# Shaping a helical minibinder against a bacterial ferredoxin

A lone tyrosine stands amid the site studied here on a bacterial ferredoxin. It belongs to a helix that also presents leucines and threonines, with charged residues along its edges.

Target sequence: MTASKSLSRRTKPVIQALPDPCQSCLQQAEICREQARDAVRLKRFRAAFGLFTTASSLCRHVFSGKEADEPTRLRATECLRQIDIEMATYAELARTLERH

Starting 70-residue minibinder: MSEKELLESVASPIVEKYLEARDKGKAESAFKSLDKLVDEAAKENPELSEKSVKILRLIIKKLKKANAAQ

Co-folded model of the target and the binder:
């Protein structure tokens, strides 16, 4: 009967069922990043950079807000870093394709 | 498909694979497979000119340079 081991102490966090607004904002940023990558695949670089910029703004909003806890701020920072690298890399790609 | 469109269709996955590898700290080990992708694309697509293949190699060279500047 060790099924009587108390699983009730591992109560399901209510938070898992209700999205955190900051986490939802970061999820939206990730959606924008994927849309930007799709735009690159379609050679729509101007649209792609607009979408990367939107994703960056969403991450900055979370980072600057008072509502985010430290793990969420760290995730926002990492997303910003990744977006900067993506934008620089795709900008160089676009430049190379344009000049040659 | 135009040659320019074909060139771009090969270049995009090269950059995507580089970025995926870089996110994992493994960009350096990926470059051999990226050069292989160019080899395979040239073999499979006769309409890719020698100039287009050189542009693909240049893209990889620029990615190597960007990675080394880290």
């Amino acid at each position: 009967m060790t099924a009587s081991k108390s699983l009730s102490r591992r109560t399901k966090p209510v938070i898992q069922a209700l999205p955190d607004p900051c986490q939802s904002c970061l999820q939206q940023a990730e959606i924008c990043r994927e849309q930007a990558r799709d735009a690159v695949r379609l050679k729509r670089f101007r649209a792609a950079f607009g979408l990367f910029t939107t994703a960056s703004s969403l991450c900055r909003h979370v980072f600057s807000g008072k509502e985010a806890d430290e793990p969420t701020r760290l995730r926002a920072t990492e997303c910003l870093r990744q977006i900067d690298i993506e934008m620089a890399t795709y900008a160089e790609l676009a430049r190379t394709l344009e000049r040659h | 498909m135009s040659e320019k469109e074909l060139l771009e269709s090969v270049a995009s996955p090269i950059v995507e694979k580089y970025l995926e590898a870089r996110d994992k700290g493994k960009a350096e080990s990926a470059f051999k497979s990226l050069d292989k992708l160019v080899d395979e694309a040239a073999k499979e697509n006769p309409e890719l000119s020698e100039k287009s293949v050189k542009i693909l190699r240049l893209i990889i060279k620029k990615l190597k340079k960007a990675n080394a500047a880290q």

Every structure and every effect on binding described here came from computation, and none was measured. Each variant was built on the best design so far, and its mutations were kept only if it ranked better.

## Binder helices 1 and 3 along the target helix

The combination of E8Y, A11V, L19F and I55F ranked far worse than the start. On binder helix 1, E8 had rested against target K43 and L97, A11 had grazed L93, and L19 had nestled among E86, T89 and Y90. On helix 3, I55 had met target H100. Every replacement was bulkier, so crowding was plausible, but no reliable pose emerged to show it.

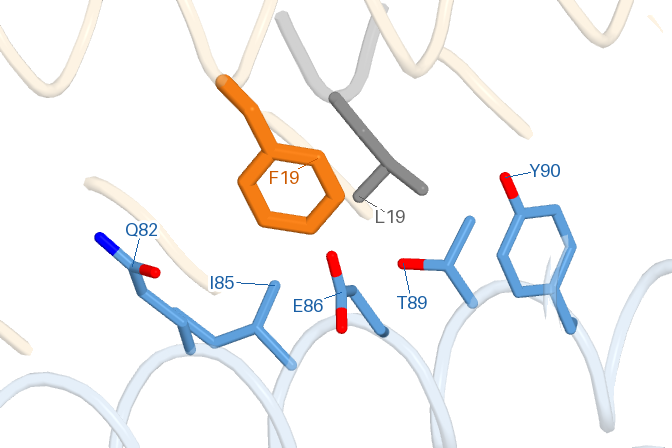
Binder L19F is shown near target I85, E86, T89 and Y90, with the old side chain gray, the new one orange and target residues blue. Only one of the repeated predictions is pictured each time, with dashes for its possible hydrogen bonds; the discussion ignores those that don't recur across predictions.

E8Q, Y18A, L58N and L63D together were computed to be strongly unfavorable, with no dependable pose. Besides altering E8, they removed the binder ring that lay on target T89 and made two helix 3 leucines polar. Those leucines had only brushed target T89, T96 and H100, so damage to the binder's own packing may have contributed.

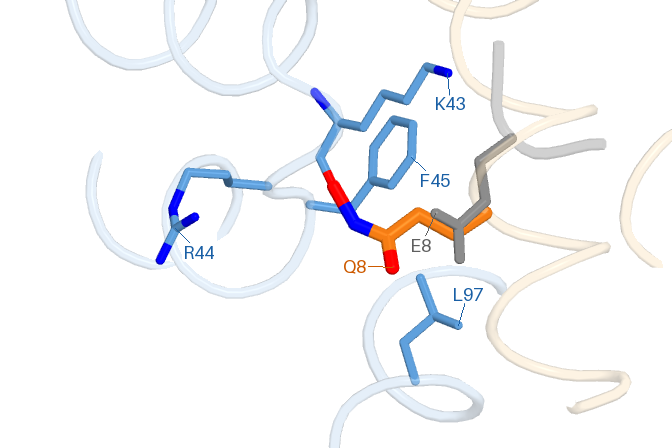
Binder E8Q is shown with target K43, R44, F45 and L97.

A variant carrying L7V, E16Q, Y18L and I55L was predicted to be highly deleterious. Binder E16 had formed a salt bridge with target R41, which neutral glutamine cannot reproduce, while L7, Y18 and I55 had touched target L97, T89 and H100, respectively. The binder could no longer be placed with confidence, and no single mutation could be blamed.

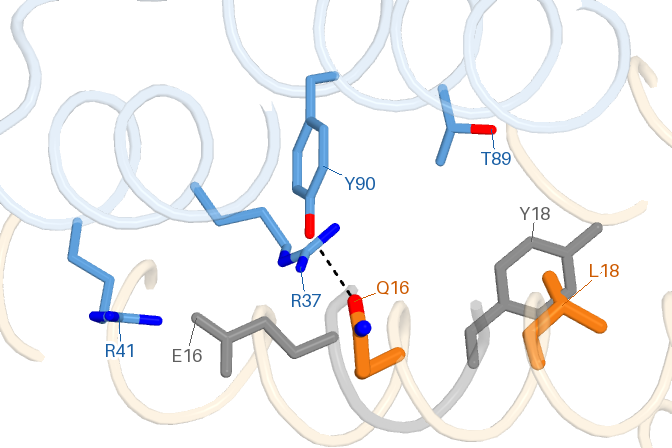
Binder E16Q and Y18L appear beside target R37, R41, T89 and Y90.

I55Y alone ranked far worse. The binder's isoleucine had packed against H100, the target's terminal residue, and the tyrosine variant had no convincing pose. A long aromatic side chain with a polar tip may have fitted poorly where a compact, branched one had sat.

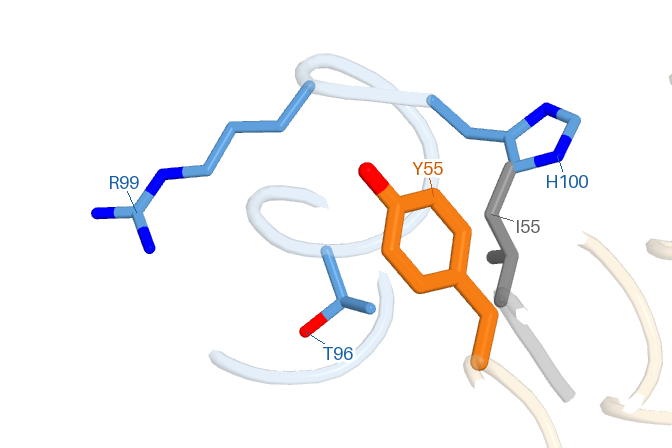
Binder I55Y is drawn with target T96, R99 and H100.

The single mutation K62H, also on helix 3, was computed to be very unfavorable. The lysine had lain along target E92 and paired with its charge. Histidine is shorter and mostly neutral, so it probably could not replace that interaction, although the variant's placement was too uncertain to confirm this.

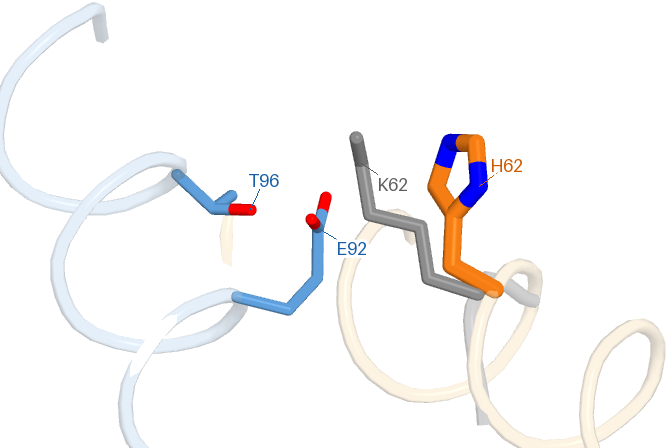
Binder K62H, superimposed on the earlier design's pose, is shown with target E92 and T96.

## Around target L97, K43 and Y90

L7T was predicted to be neutral and was not kept. The binder's leucine had touched target L97, whereas threonine made no lasting contact, and elsewhere binder E16 gained packing against target R41. The hydrophobic contact at position 7 therefore seemed dispensable.

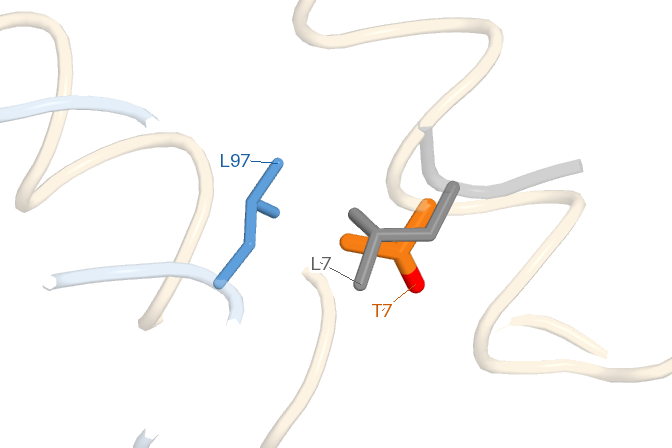
Binder L7T is shown beside target L97.

With S9D, V15A, R22K and L37F, the binder ranked better, and this became the best design so far. Where S9 had made no steady contact, D9 formed a salt bridge with target K43. The smaller A15 kept target Y90 but gave up L93, K22 still leaned on target I85, and position 37 on helix 2 stayed out of the interface.

Binder A11, L19 and L58 also gained packing against target L97, I85 and T96, respectively. The new charge pair may have helped, and alanine may have let the helices settle closer, but these effects were not separated.

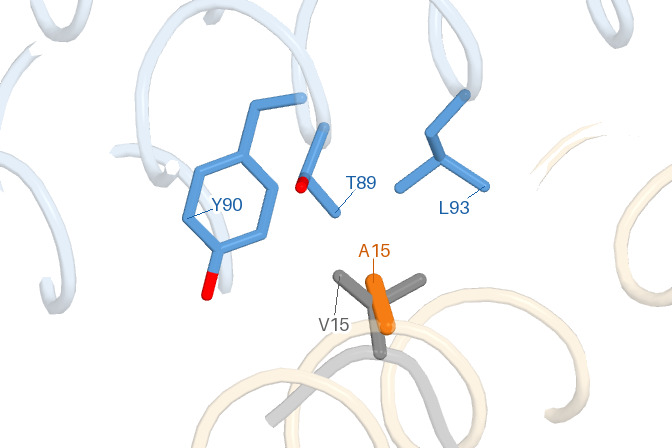
Binder V15A appears with target T89, Y90 and L93.

Added to that design, E8K, A15P, I59H and K62I were predicted to be severely deleterious, leaving no trustworthy pose. Binder I59 had covered target L93 and T96, while K62 had paired with target E92 and hydrogen-bonded to T96. Histidine made the first position more polar, and isoleucine removed the charge from the second. A lysine near target K43 or a proline within helix 1 could equally have done harm.

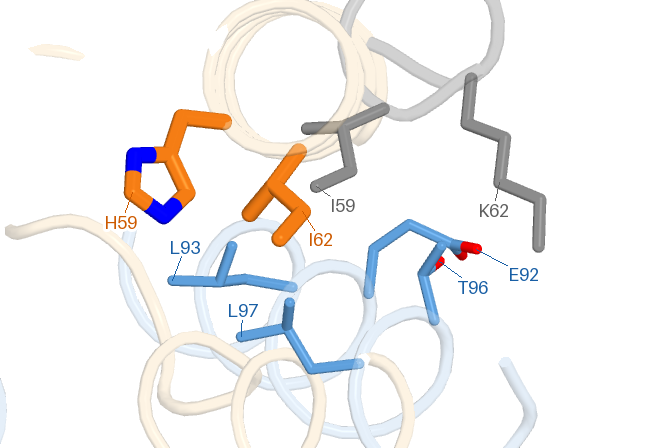
Binder I59H and K62I, overlaid on the earlier pose, are shown with target E92, L93, T96 and L97.

E8W, I55M, K62L and L63Q ranked far below the best design so far. The original binder residues had touched target K43 and L97 (E8), H100 (I55), E92 and T96 (K62) and, faintly, T89 (L63). The new contacts could not be reliably modelled. Loss of the lysine's charge was again a candidate cause, as was the bulk of tryptophan.

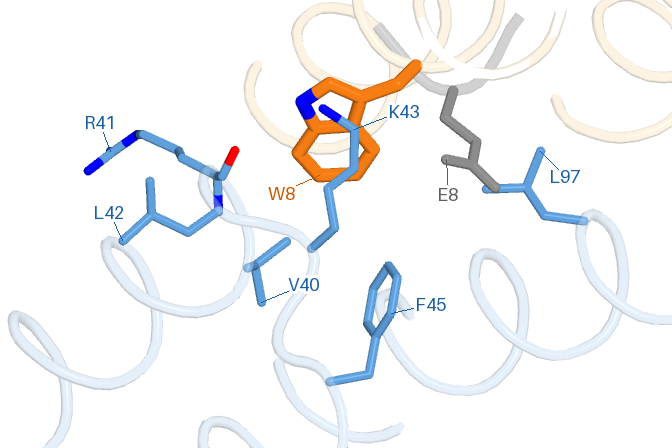
Binder E8W, placed in the earlier pose, is drawn with target V40, R41, K43 and L97.

## The middle of the site and its flanks

On its own, L19E was computed to be strongly unfavorable and gave no credible pose. The binder's leucine had sat among target I85, E86, T89 and Y90. Glutamate there would bring a partly buried negative charge next to E86, so repulsion and the cost of shedding water were likely explanations.

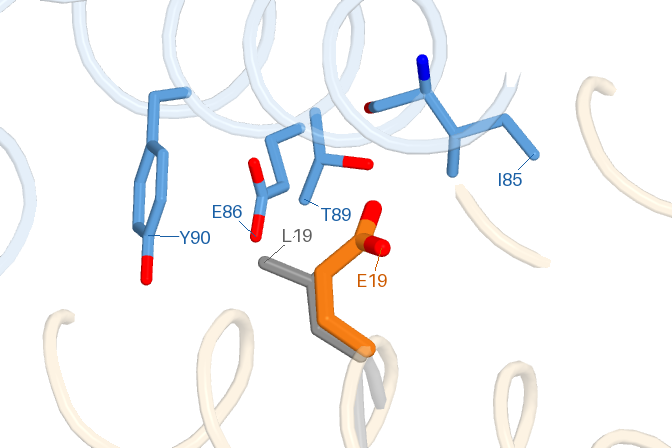
Binder L19E, superimposed on the earlier pose, is shown among target I85, E86, T89 and Y90.

The set S12L, K17R, K32S and V38T ranked far worse, and its docking was uncertain. Of these binder positions, only S12 had reached the target, lightly touching V40, R41 and L93. Leucine may have had an awkward shape for that space, or the other mutations may have disturbed the binder's fold. The contacts did not settle the question.

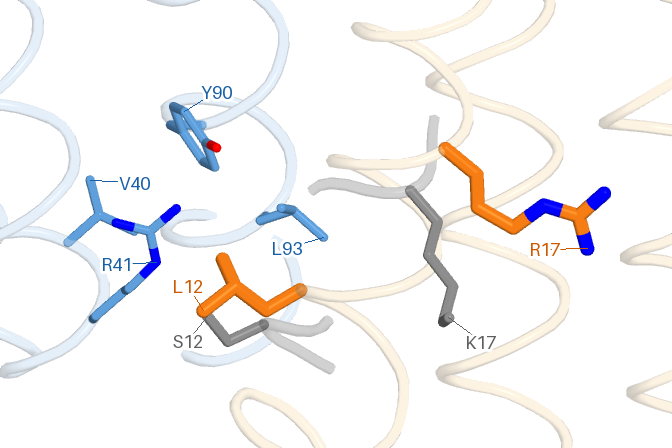
Binder S12L and K17R appear with target V40, R41, Y90 and L93.

Together, L7Y, E8D, E16N and L19A were predicted to be highly deleterious. Binder Y7 still reached target L97, but D8, N16 and A19 only skimmed target R41, Y90 and I85, respectively. The binder shifted, and its salt bridges to target R41, K43 and E92 disappeared, as did the packing of A11 against target L97. Shortening several helix 1 side chains at once probably removed support for the whole pose.

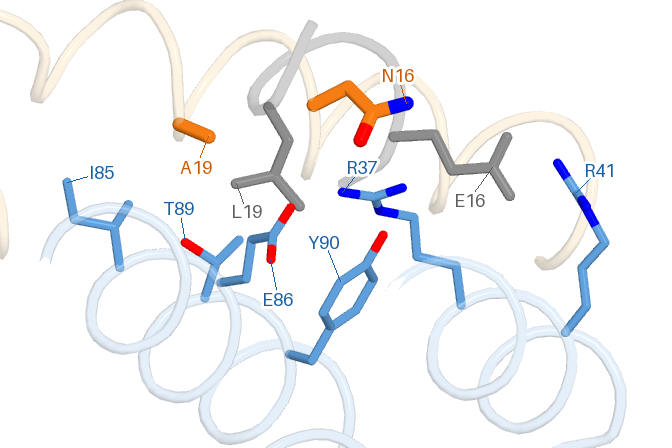
Binder L19A and E16N are drawn with target R41, I85, E86, T89 and Y90.

## Toward the target's C-terminus

K4R was computed to be favorable and was carried forward. Both lysine and arginine at this early helix 1 position hydrogen-bonded to the backbone of target L97 and H100. Meanwhile, binder L7 loosened from target L97, and K62 lost its hydrogen bond to target T96. The contacts thus did not explain the gain, though arginine's broad guanidinium group may better suit the exposed carbonyls at a helix end.

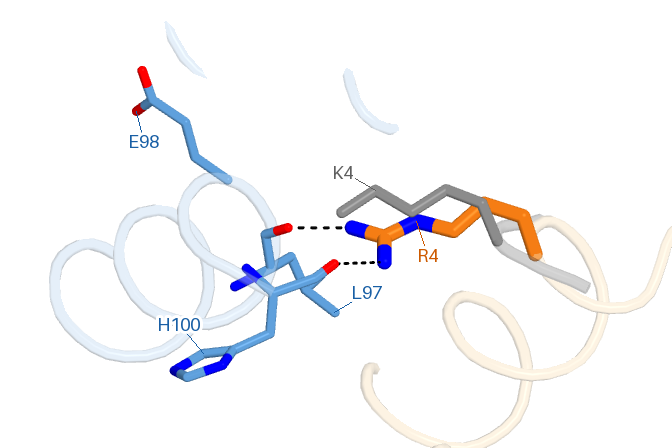
Binder K4R is shown with target L97, E98 and H100.

Combining L7W, E8Y, K22L and K62D ranked far worse than the R4 design and yielded no reliable pose. Aspartate put a negative charge where binder K62 had paired with target E92, which suggested repulsion. The new aromatic rings near target L97 and K43 could also have contributed, as could replacing the lysine that had lain against target I85.

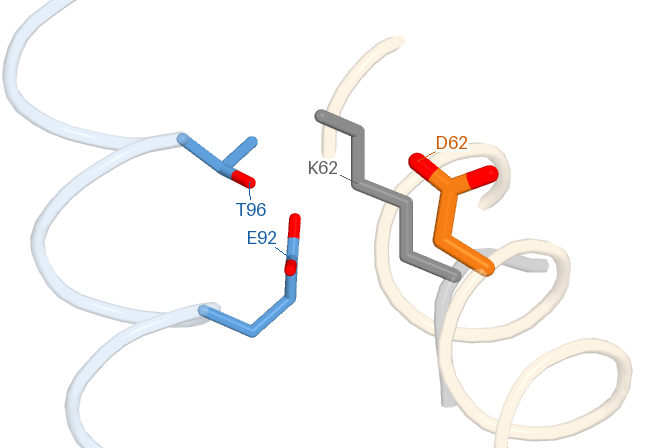
Binder K62D, overlaid on the earlier pose, appears with target E92 and T96.

## Target T89, Y90 and the V40 patch

S12I, E16D, L19N and E47Q were jointly predicted to be beneficial, and all were kept. Binder I12 packed against target V40 and K43, where serine had made only glancing contacts. D16 traded the salt bridge with target R41 for a hydrogen bond to Y90. N19 retained packing with target I85, E86 and T89 and hydrogen-bonded to T89 and Y90, while loop position 47 remained away from the target. Elsewhere, binder D23 gained a salt bridge to target R81 and contact with Q82, and binder L63 met target E92.

Asparagine is close to leucine in shape and, unlike glutamate, can partner nearby hydroxyl groups without bringing a charge toward target E86. That may explain why this polar residue was accommodated, although no mutation in the set could be credited alone.

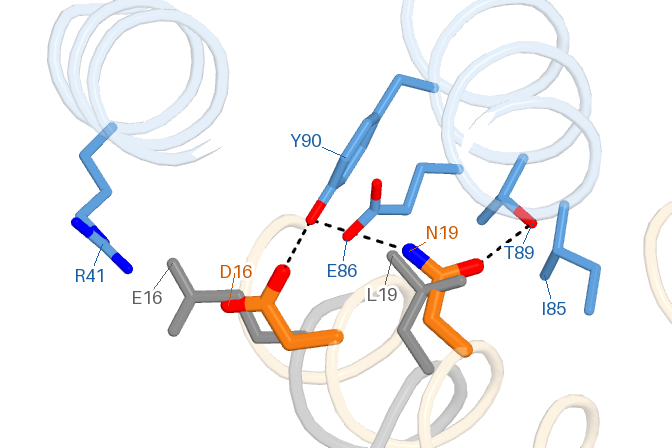
Binder L19N and E16D are shown with target R41, I85, E86, T89 and Y90.

Y18S ranked worse than that design and was dropped. The binder's tyrosine had rested on target T89, whereas serine made no stable contact. Binder L58 also lost its packing against target T96, and a new backbone hydrogen bond between binder E5 and target K43 evidently did not compensate. The ring probably helped seat the binder on the target helix.

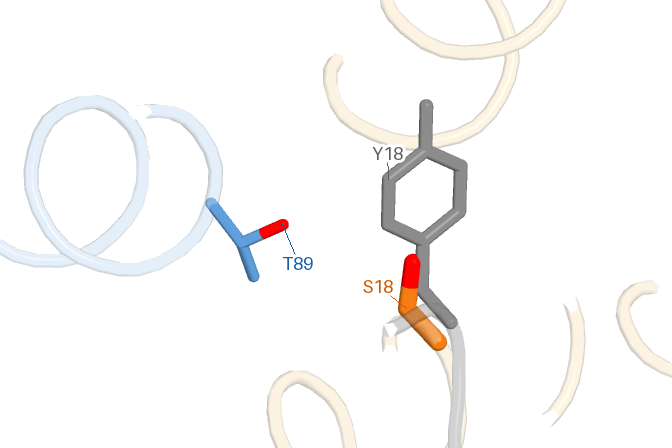
Binder Y18S is drawn beside target T89.

## The whole interface

The best design overall carried K4R, S9D, S12I, V15A, E16D, L19N, R22K, L37F and E47Q. It ranked far better than the start, and its interface was predicted with confidence.

Final sequence: MSERELLEDVAIPIADKYNEAKDKGKAESAFKSLDKFVDEAAKENPQLSEKSVKILRLIIKKLKKANAAQ

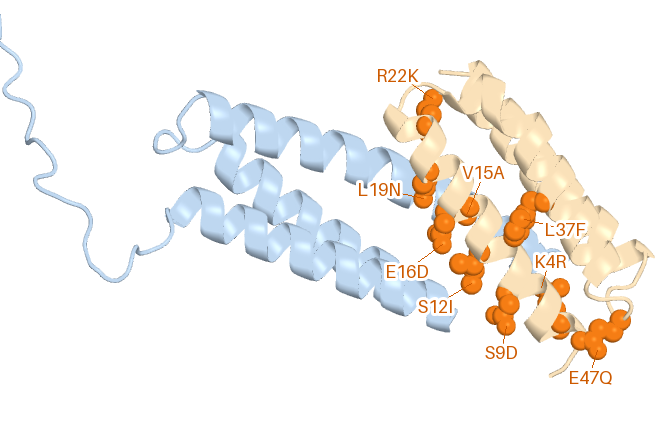
The final complex is shown with the target pale blue, the binder pale orange and side chains that differ from the start as orange spheres.

On binder helix 1, the predictions favored a small residue at 15 against target Y90, a tyrosine at 18 over target T89, and short hydrogen-bonding side chains at 16 and 19. Around that center, they favored arginine at 4 for the target's terminal backbone, isoleucine at 12 for target V40, and aspartates at 9 and 23 for target K43 and R81. Of these choices, only R4 and Y18 were tested singly. Binder E8 stayed against target K43 and L97, though it was only ever replaced alongside other mutations.

On helix 3, the favored design kept aliphatic residues at 55, 58, 59 and 63 along the target surface from T89 to H100. It also kept lysine at 62, which in the final model packed against target E92 and T96 but lacked its earlier salt bridge and lay near the like-charged R99. The predictions argued most directly against glutamate at binder position 19, tyrosine at 55, histidine at 62 and serine at 18.